# Reading a minibinder's interface with TusA through its substitutions

The starting design is a helical minibinder of 82 residues, set against the bacterial sulfurtransferase TusA.

Target sequence: MSEFKTIDARNTFCPGPLMELITYMKQAAVGDTLELLSTDNGTASDVPEWIDKVGHEMISSEKVGEVWHMKVRKLK

Starting design: SRRLRRHLIAVILIVDLEPTEEAAADEISKEFTKRQTRRMIRFLKRMLHGKNLSKFRHDYIRMLIKILKKALPRVNDSNDNQ

Backbone model:
Amino acid sequence: MSEFKTIDARNTFCPGPLMELITYMKQAAVGDTLELLSTDNGTASDVPEWIDKVGHEMISSEKVGEVWHMKVRKLK
Amino acid sequence: SRRLRRHLIAVILIVDLEPTEEAAADEISKEFTKRQTRRMIRFLKRMLHGKNLSKFRHDYIRMLIKILKKALPRVNDSNDNQ
């Protein structure tokens, strides 16, 4: 069963949050789920773009207060 | 600054989609001028000197710099003219 790993990137600047997600994705197993926390609005558009172009799954993207919560799944 | 960050996102995509560092460097050399490539390298080096970098992020940034340095001499005149 996949387990959410939460990546806290709330105090980093673009493209830092995306870079964090990528490094964790490279270490994850296919089917694993990850959650990225970011306060950067640019990241909220960059992450779905990267996920789509590489071929992973964007599970959800929600802004709670000032924080974006982006959940993704590794597909390959 | 915003344009520079968009260029870095494009580089990240190329590096992730290409099967080898050499293929990524080749693609980057076709997309960007020498000036743009040098600016990206300088930006990434500044990030390395920042505090609170995880080991994994540090290594990832170093890999991006390595690939950009490989791309730089491959950029031809059409990409470098201002």

The binder's helix 1 runs along a mixed surface. R6 and D16 form salt bridges, the first with TusA's D46 and E49 and the second with TusA's K26, while R5, I9, I12 and L13 cover target residues C14, P15, M19, D46, W50 and K53. From helix 3, F43 and M47 meet TusA's P15 and M19. On helix 4, Y60 and I61 also gather around target M19, F56 rests on target Q27, and R57 pairs with target E20.

Every structure and binding verdict here is a computed prediction, not a measurement. Each candidate is built on and compared with the current lead, the best design so far. Residues belong to the binder unless assigned to the target.

## Candidate 1: R57V

Q: If R57V goes into the binder, is the complex more or less stable?

A: Far more stable, by prediction. On helix 4, valine gives up arginine's salt bridge to TusA's E20 but nestles against both that residue and target M19. S54 gains a hydrogen bond to target E20, and M47 reaches target P15. A compact nonpolar side chain seems to suit this spot beside a methionine. This becomes the current lead.

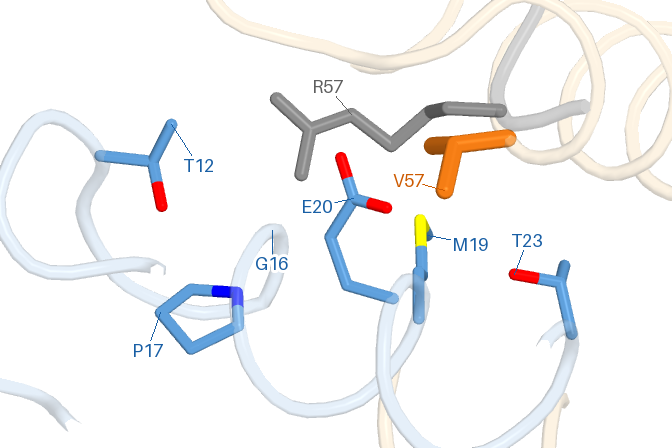
R57V beside TusA's M19 and E20, with the old side chain in gray, the new one in orange and target residues in blue. Throughout, dashed lines are the polar contacts of just the one model drawn; the text counts only contacts that most of the models share.

## Candidate 2: R5I and L8Y

Q: Would the variant with R5I and L8Y bind better or worse than the current lead?

A: Predicted binding is far worse. In the lead, R5 lies against TusA's C14 and forms a salt bridge with target D46, which isoleucine only grazes. L8 brushes target P15, whereas tyrosine finds no lasting partner. Either helix 1 substitution could be responsible, and neither is kept.

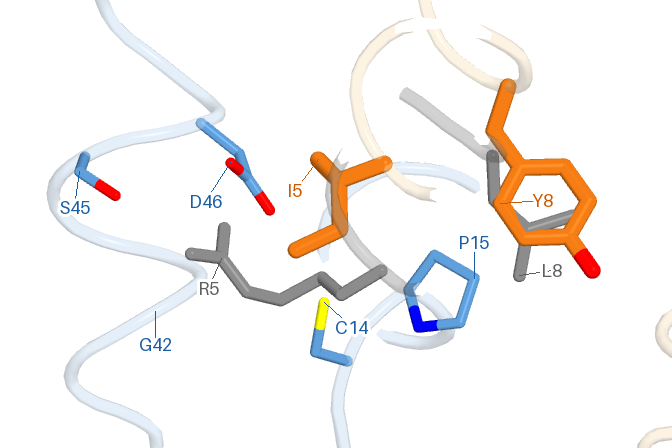
R5I and L8Y near TusA's C14, P15 and D46.

## Candidate 3: L13V and V57Q

Q: Would you expect L13V and V57Q to help the binder engage TusA?

A: No, they are expected to hinder it greatly. V13 keeps leucine's contact with target K53 but loses target E49 and W50. Q57 leaves target M19 and hydrogen-bonds to TusA's T12, E20 and G16 backbone, while S54 loses its bond to target E20. The new polar contacts apparently cannot repay the lost packing, though the two substitutions' effects are entangled.

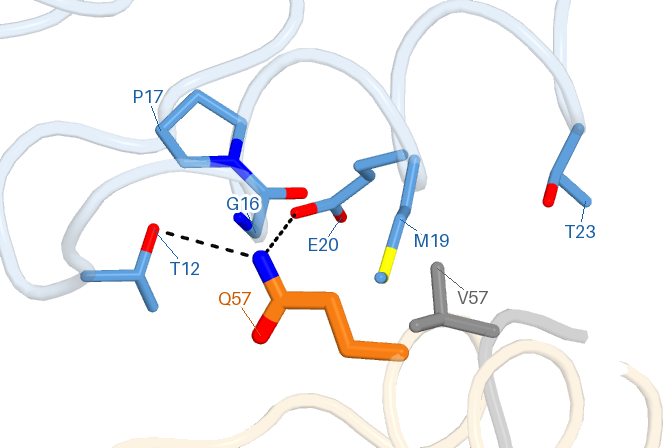
V57Q among TusA's T12, G16, M19 and E20.

## Candidate 4: L13A

Q: Does L13A make the complex more or less stable?

A: Less stable, in the model. Alanine still meets TusA's K53 but falls short of target E49 and W50, which leucine reaches. Although I9 picks up target E49, I12 slips off target M19. In this lead, the neighbors seem unable to make up for the smaller side chain.

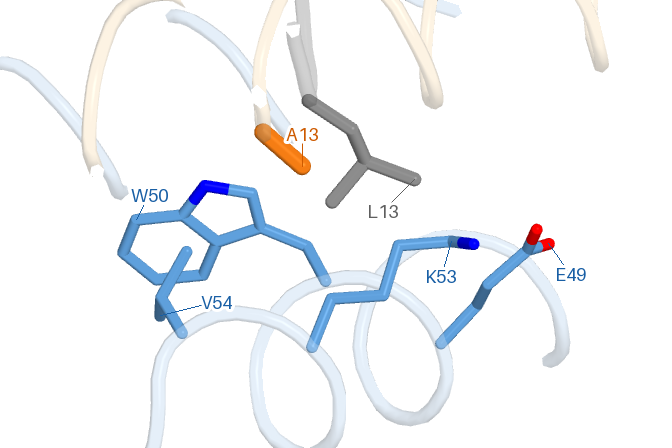
L13A facing TusA's E49, W50 and K53.

## Candidate 5: R5K and I12V

Q: Does a variant carrying R5K and I12V bind better or worse than the lead?

A: It is computed to bind worse. K5 stays against TusA's C14 without arginine's salt bridge to target D46. Valine, a carbon smaller than isoleucine, only skims target M19, where I12 sits snugly. Either loss could matter.

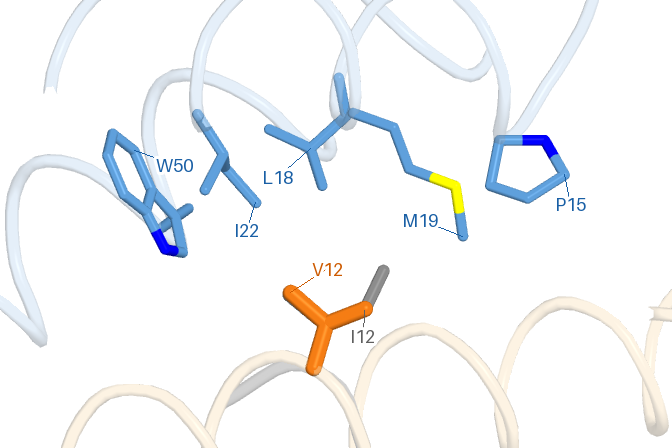
I12V near TusA's M19, I22 and W50.

## Candidate 6: L44P and I61V

Q: Should L44P and I61V help engagement?

A: No, the prediction is much poorer. The contacts hardly explain it: position 61 still touches TusA's M19, and position 44 loses only a glancing contact with that residue. Proline lacks the backbone hydrogen that helices rely on, so a disturbed helix 3 is a plausible but unproven cause.

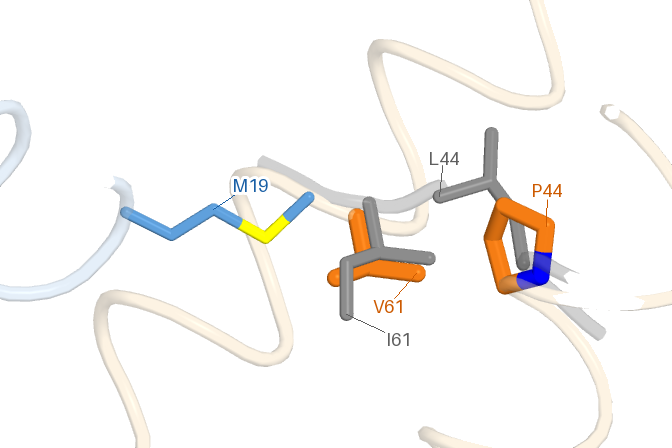
L44P and I61V around TusA's M19.

## Candidate 7: L53S

Q: With L53S in the binder, is the complex more or less stable?

A: About equally stable, as modelled. This loop leucine leans on TusA's T12, while serine makes no persistent target contact, and S54 loses its hydrogen bond to target E20. Both interactions appear dispensable here. The lead is unchanged.

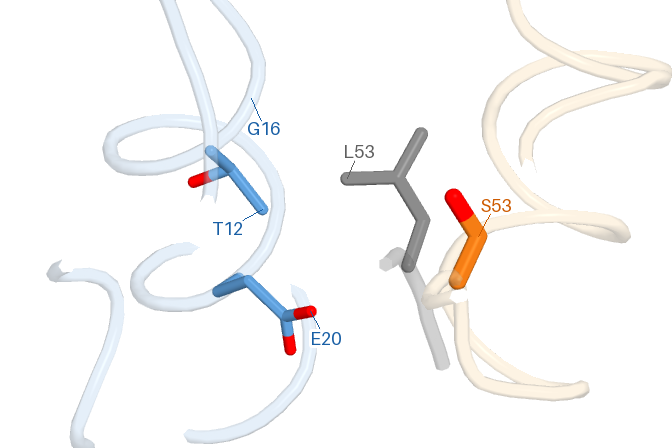
L53S near TusA's T12, G16 and E20.

## Candidate 8: F56T

Q: Would the F56T variant bind better or worse than the lead?

A: Neither, as predicted binding is about the same. On helix 4, phenylalanine spans TusA's T23 and Q27, and threonine retains only the former. The ring's extra reach seems to add little, but the lead keeps F56.

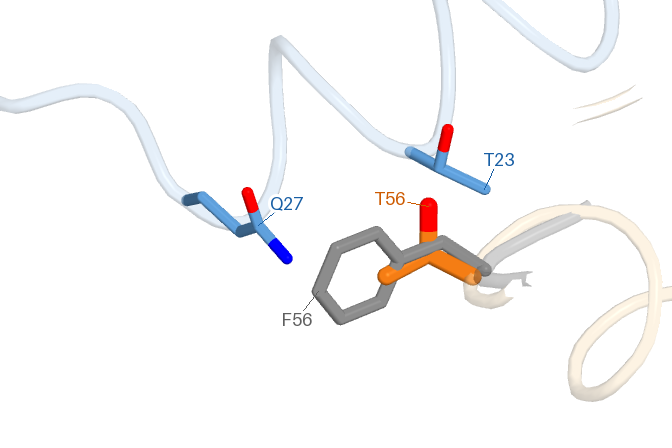
F56T beside TusA's T23 and Q27.

## Candidate 9: R5D and M47T

Q: Would you expect R5D and M47T to help the binder hold TusA?

A: No, a large setback is predicted. D5 still touches TusA's C14, but the salt bridge to target D46 is gone, and the two acids may repel. On helix 3, T47 loses methionine's contact with target P15. Charge, lost packing or both could be to blame.

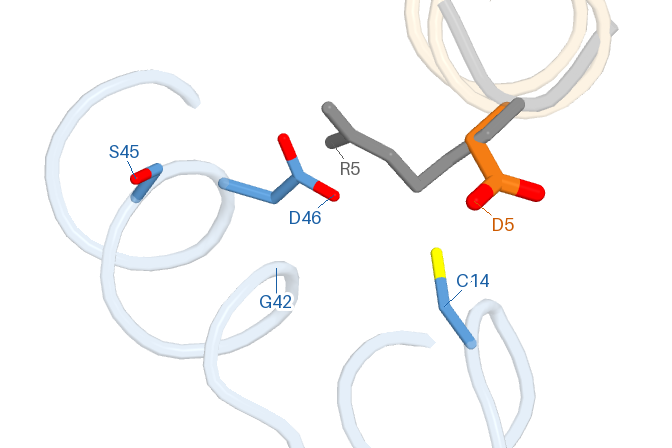
R5D near TusA's C14 and D46.

## Candidate 10: I9R and F56T

Q: Do I9R and F56T leave the complex more or less stable?

A: Computed stability is lower. Like isoleucine, R9 rests on TusA's D46, and it adds salt bridges to target D46 and E49. T56 again loses target Q27. Since F56T alone is neutral, I9R is the likely cause. Stripping water from a charged group may cost more here than the salt bridges return.

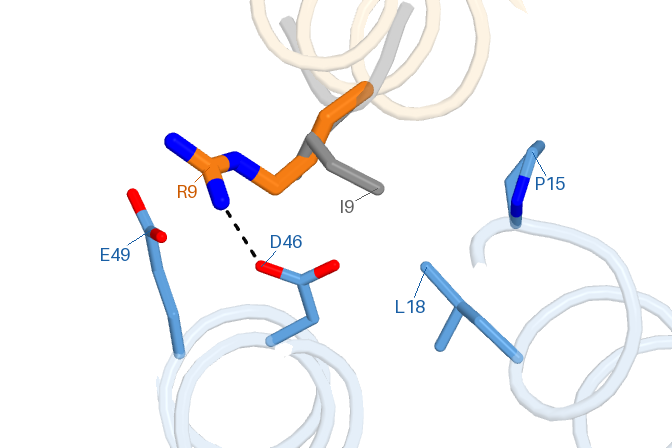
I9R facing TusA's D46 and E49.

## Candidate 11: R5K

Q: Does R5K alone bind better or worse than the lead?

A: About the same, by prediction. Lysine preserves the positive charge and the contact with TusA's C14 but drops the salt bridge to target D46. That bridge therefore looks optional, which points to I12V as the liability in candidate 5. R5K is not adopted.

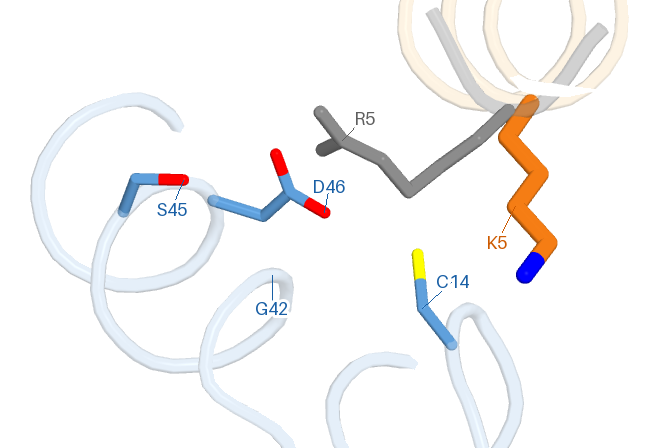
R5K beside TusA's C14 and D46.

## Candidate 12: F32M

Q: Is F32M likely to help engagement?

A: No, it is predicted to hinder it. Neither side chain at this loop position stays in touch with TusA, so direct contacts offer no explanation. I12 does lose target M19, hinting at an indirect effect on the binder's shape. The lead still carries only R57V.

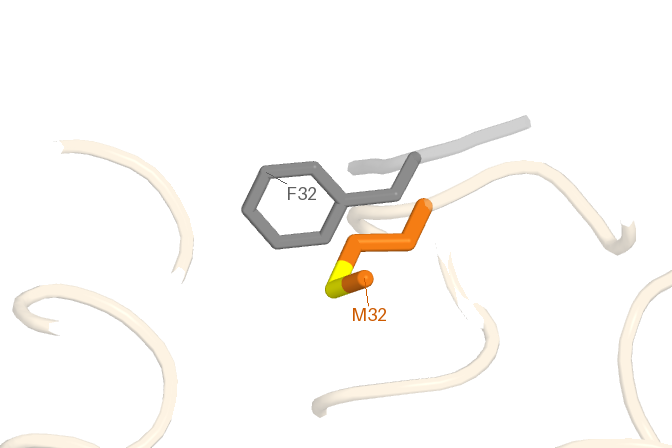
F32M, with no target residue close enough to be drawn.

## Candidate 13: R5I and I12M

Q: If R5I and I12M go in together, is the complex more or less stable?

A: More stable, in the model. M12 keeps isoleucine's contact with TusA's M19 and extends to target L18, which I9 now reaches too. I5 holds on to target C14, while R2 takes over the salt bridge to target D46. A long, flexible methionine may fill this hydrophobic patch better, although neither substitution is tested alone. Both enter the current lead, alongside R57V.

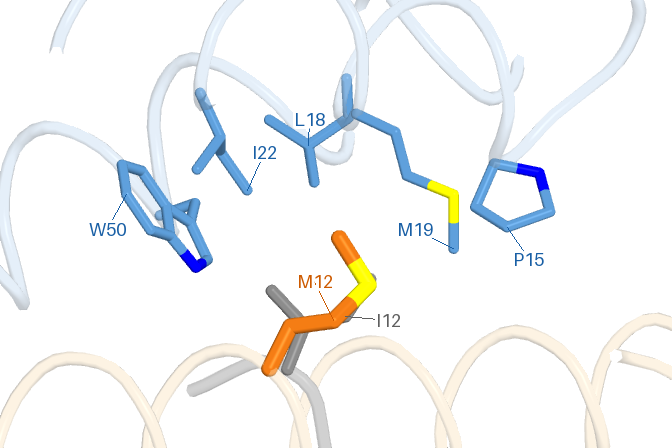
I12M against TusA's L18, M19 and I22.

## Candidate 14: A10T

Q: Would the A10T variant bind better or worse than this new lead?

A: Neither, with modelled binding about level. Position 10 is on helix 1, but neither alanine nor threonine keeps any contact with TusA, so the added bulk and hydroxyl presumably matter little. A10 stays.

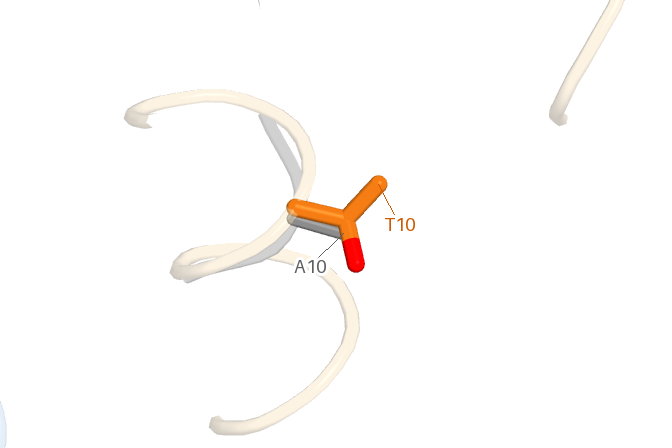
A10T, with no target residue near enough to show.

## Candidate 15: I61N

Q: Would you expect I61N to help the binder engage TusA?

A: No, predicted engagement seems unaffected. Asparagine lies against TusA's M19 from helix 4, as isoleucine does, and the lead keeps I61. This tolerance adds to the suspicion that proline causes the trouble in candidate 6.

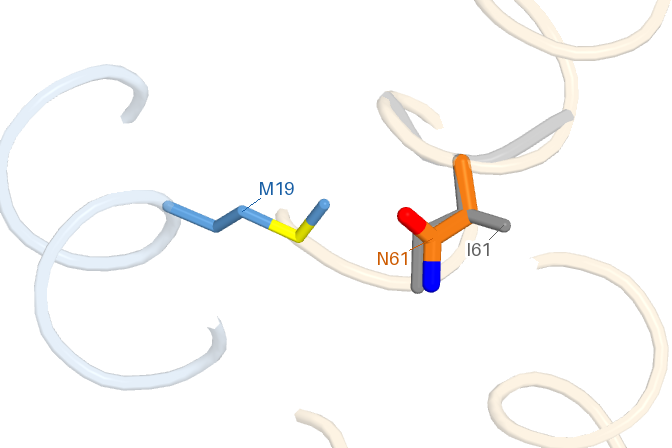
I61N next to TusA's M19.

## Candidate 16: I9F and Y60E

Q: Do I9F and Y60E make the complex more or less stable?

A: It is computed to be about equally stable. F9 adds TusA's E49 and W50 to isoleucine's contacts with target L18 and D46, though M12 loses target L18. E60 keeps target T23 but trades tyrosine's contacts with target M19 and I22 for a salt bridge to target K26. Gains and losses may cancel, or both substitutions may be neutral. Neither is kept.

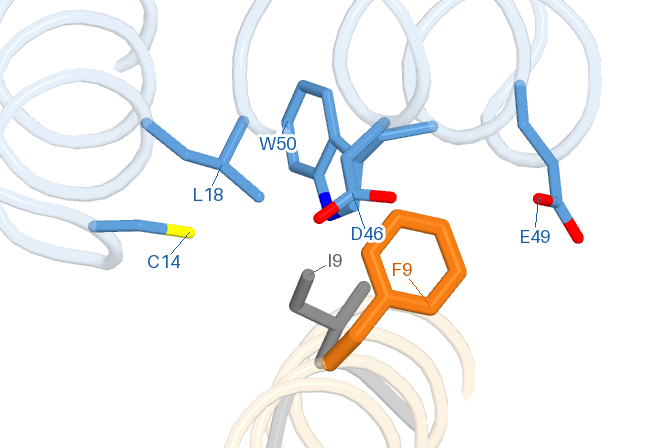
I9F among TusA's L18, D46, E49 and W50.

## Candidate 17: N52K

Q: Does the N52K variant bind better or worse than the lead?

A: Expected binding is about the same. N52 touches TusA's N11 and hydrogen-bonds to its backbone, whereas lysine finds no regular partner. S54 also loses a backbone hydrogen bond to target E20. Once more this loop seems to contribute little, and the lead stands.

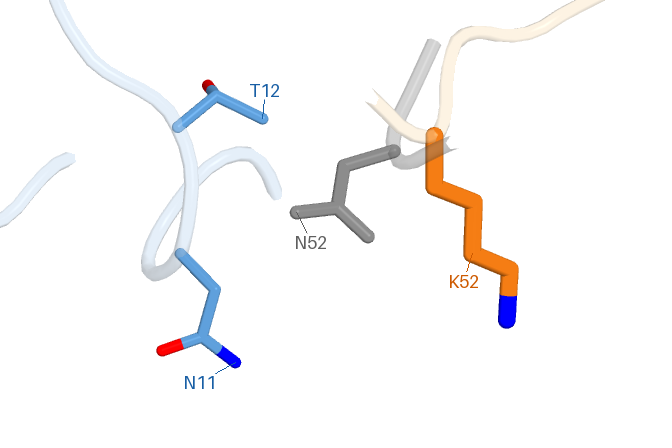
N52K near TusA's N11 and T12.

## Candidate 18: I9K

Q: Should I9K help engagement?

A: No, it is expected to hinder it. Lysine forms a salt bridge with TusA's D46 but gives up isoleucine's contact with target L18, and R2 loses its own bridge to that aspartate. Together with I9R, this suggests position 9 prefers a nonpolar side chain despite the nearby acids.

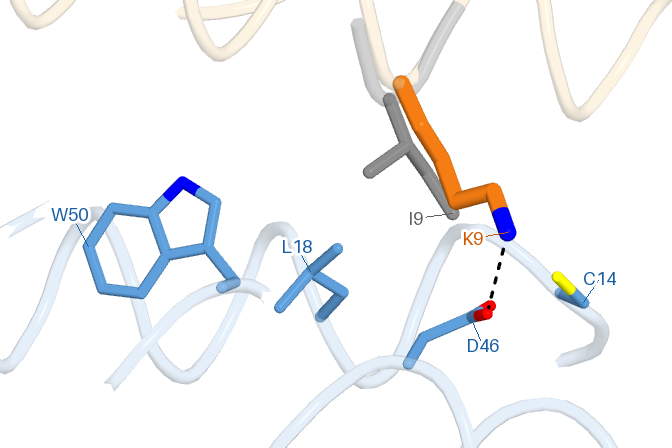
I9K beside TusA's L18 and D46.

## Candidate 19: L13A

Q: If L13A goes into the lead that now carries I5 and M12, is the complex more or less stable?

A: More stable, by prediction. In this lead L13 leans only on TusA's K53, a contact alanine preserves. I9 gains target E49 and W50, and M12 gains target I22, though F56 leaves target Q27. In candidate 4, the same substitution costs I12 its hold on target M19. Perhaps trimming position 13 lets helix 1 settle favorably only with these new neighbors. L13A is carried forward.

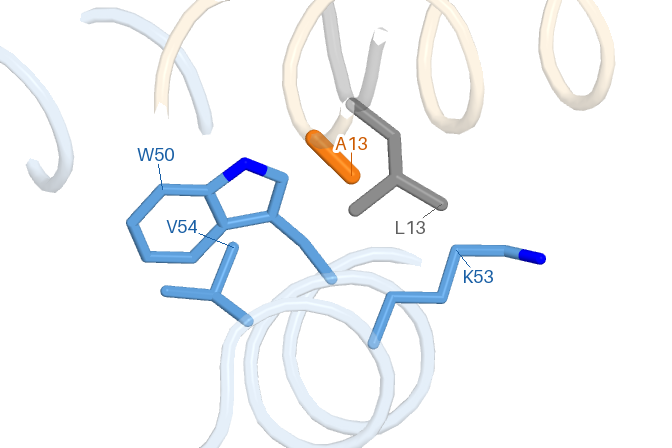
L13A near TusA's W50, K53 and V54.

## The design with R5I, I12M, L13A and R57V

Candidate 19 is the best overall. Its predicted binding is far better than the starting design's, and its interface is modelled with confidence.

Final design: SRRLIRHLIAVMAIVDLEPTEEAAADEISKEFTKRQTRRMIRFLKRMLHGKNLSKFVHDYIRMLIKILKKALPRVNDSNDNQ

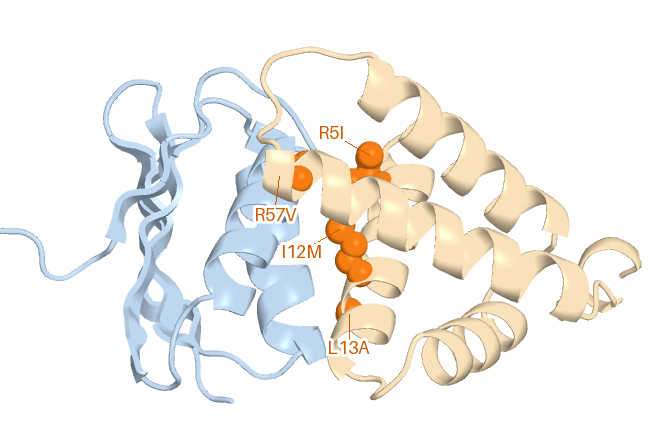
The whole final complex, with TusA in pale blue, the binder in pale orange and the side chains that differ from the start as orange spheres.

## What TusA wants from a binder

The predictions favor nonpolar coverage of TusA's M19 and the neighboring target residues P15, L18 and I22. The clearest preference is for a compact valine at binder position 57. Methionine at 12, introduced together with I5, spreads across this patch, and F43, M47, Y60 and I61 complete the cover. Position 9 favors a hydrophobic side chain reaching toward target D46, E49 and W50, with R2 and R6 supplying the salt bridges. The preferred size at 13 depends on its neighbors: leucine with R5 and I12, alanine with I5 and M12.

The predictions argue against a positive charge at 9, against F32M, and probably against a smaller residue at 12 or a proline in helix 3. L8Y, R5D, M47T, L13V and V57Q warrant caution, although each appears only in a pair. Positions 10, 52, 53, 56 and 61 tolerate the single substitutions tried. On this surface, the models give little reason to trade well-fitted hydrophobic contact for an extra salt bridge or hydrogen bond.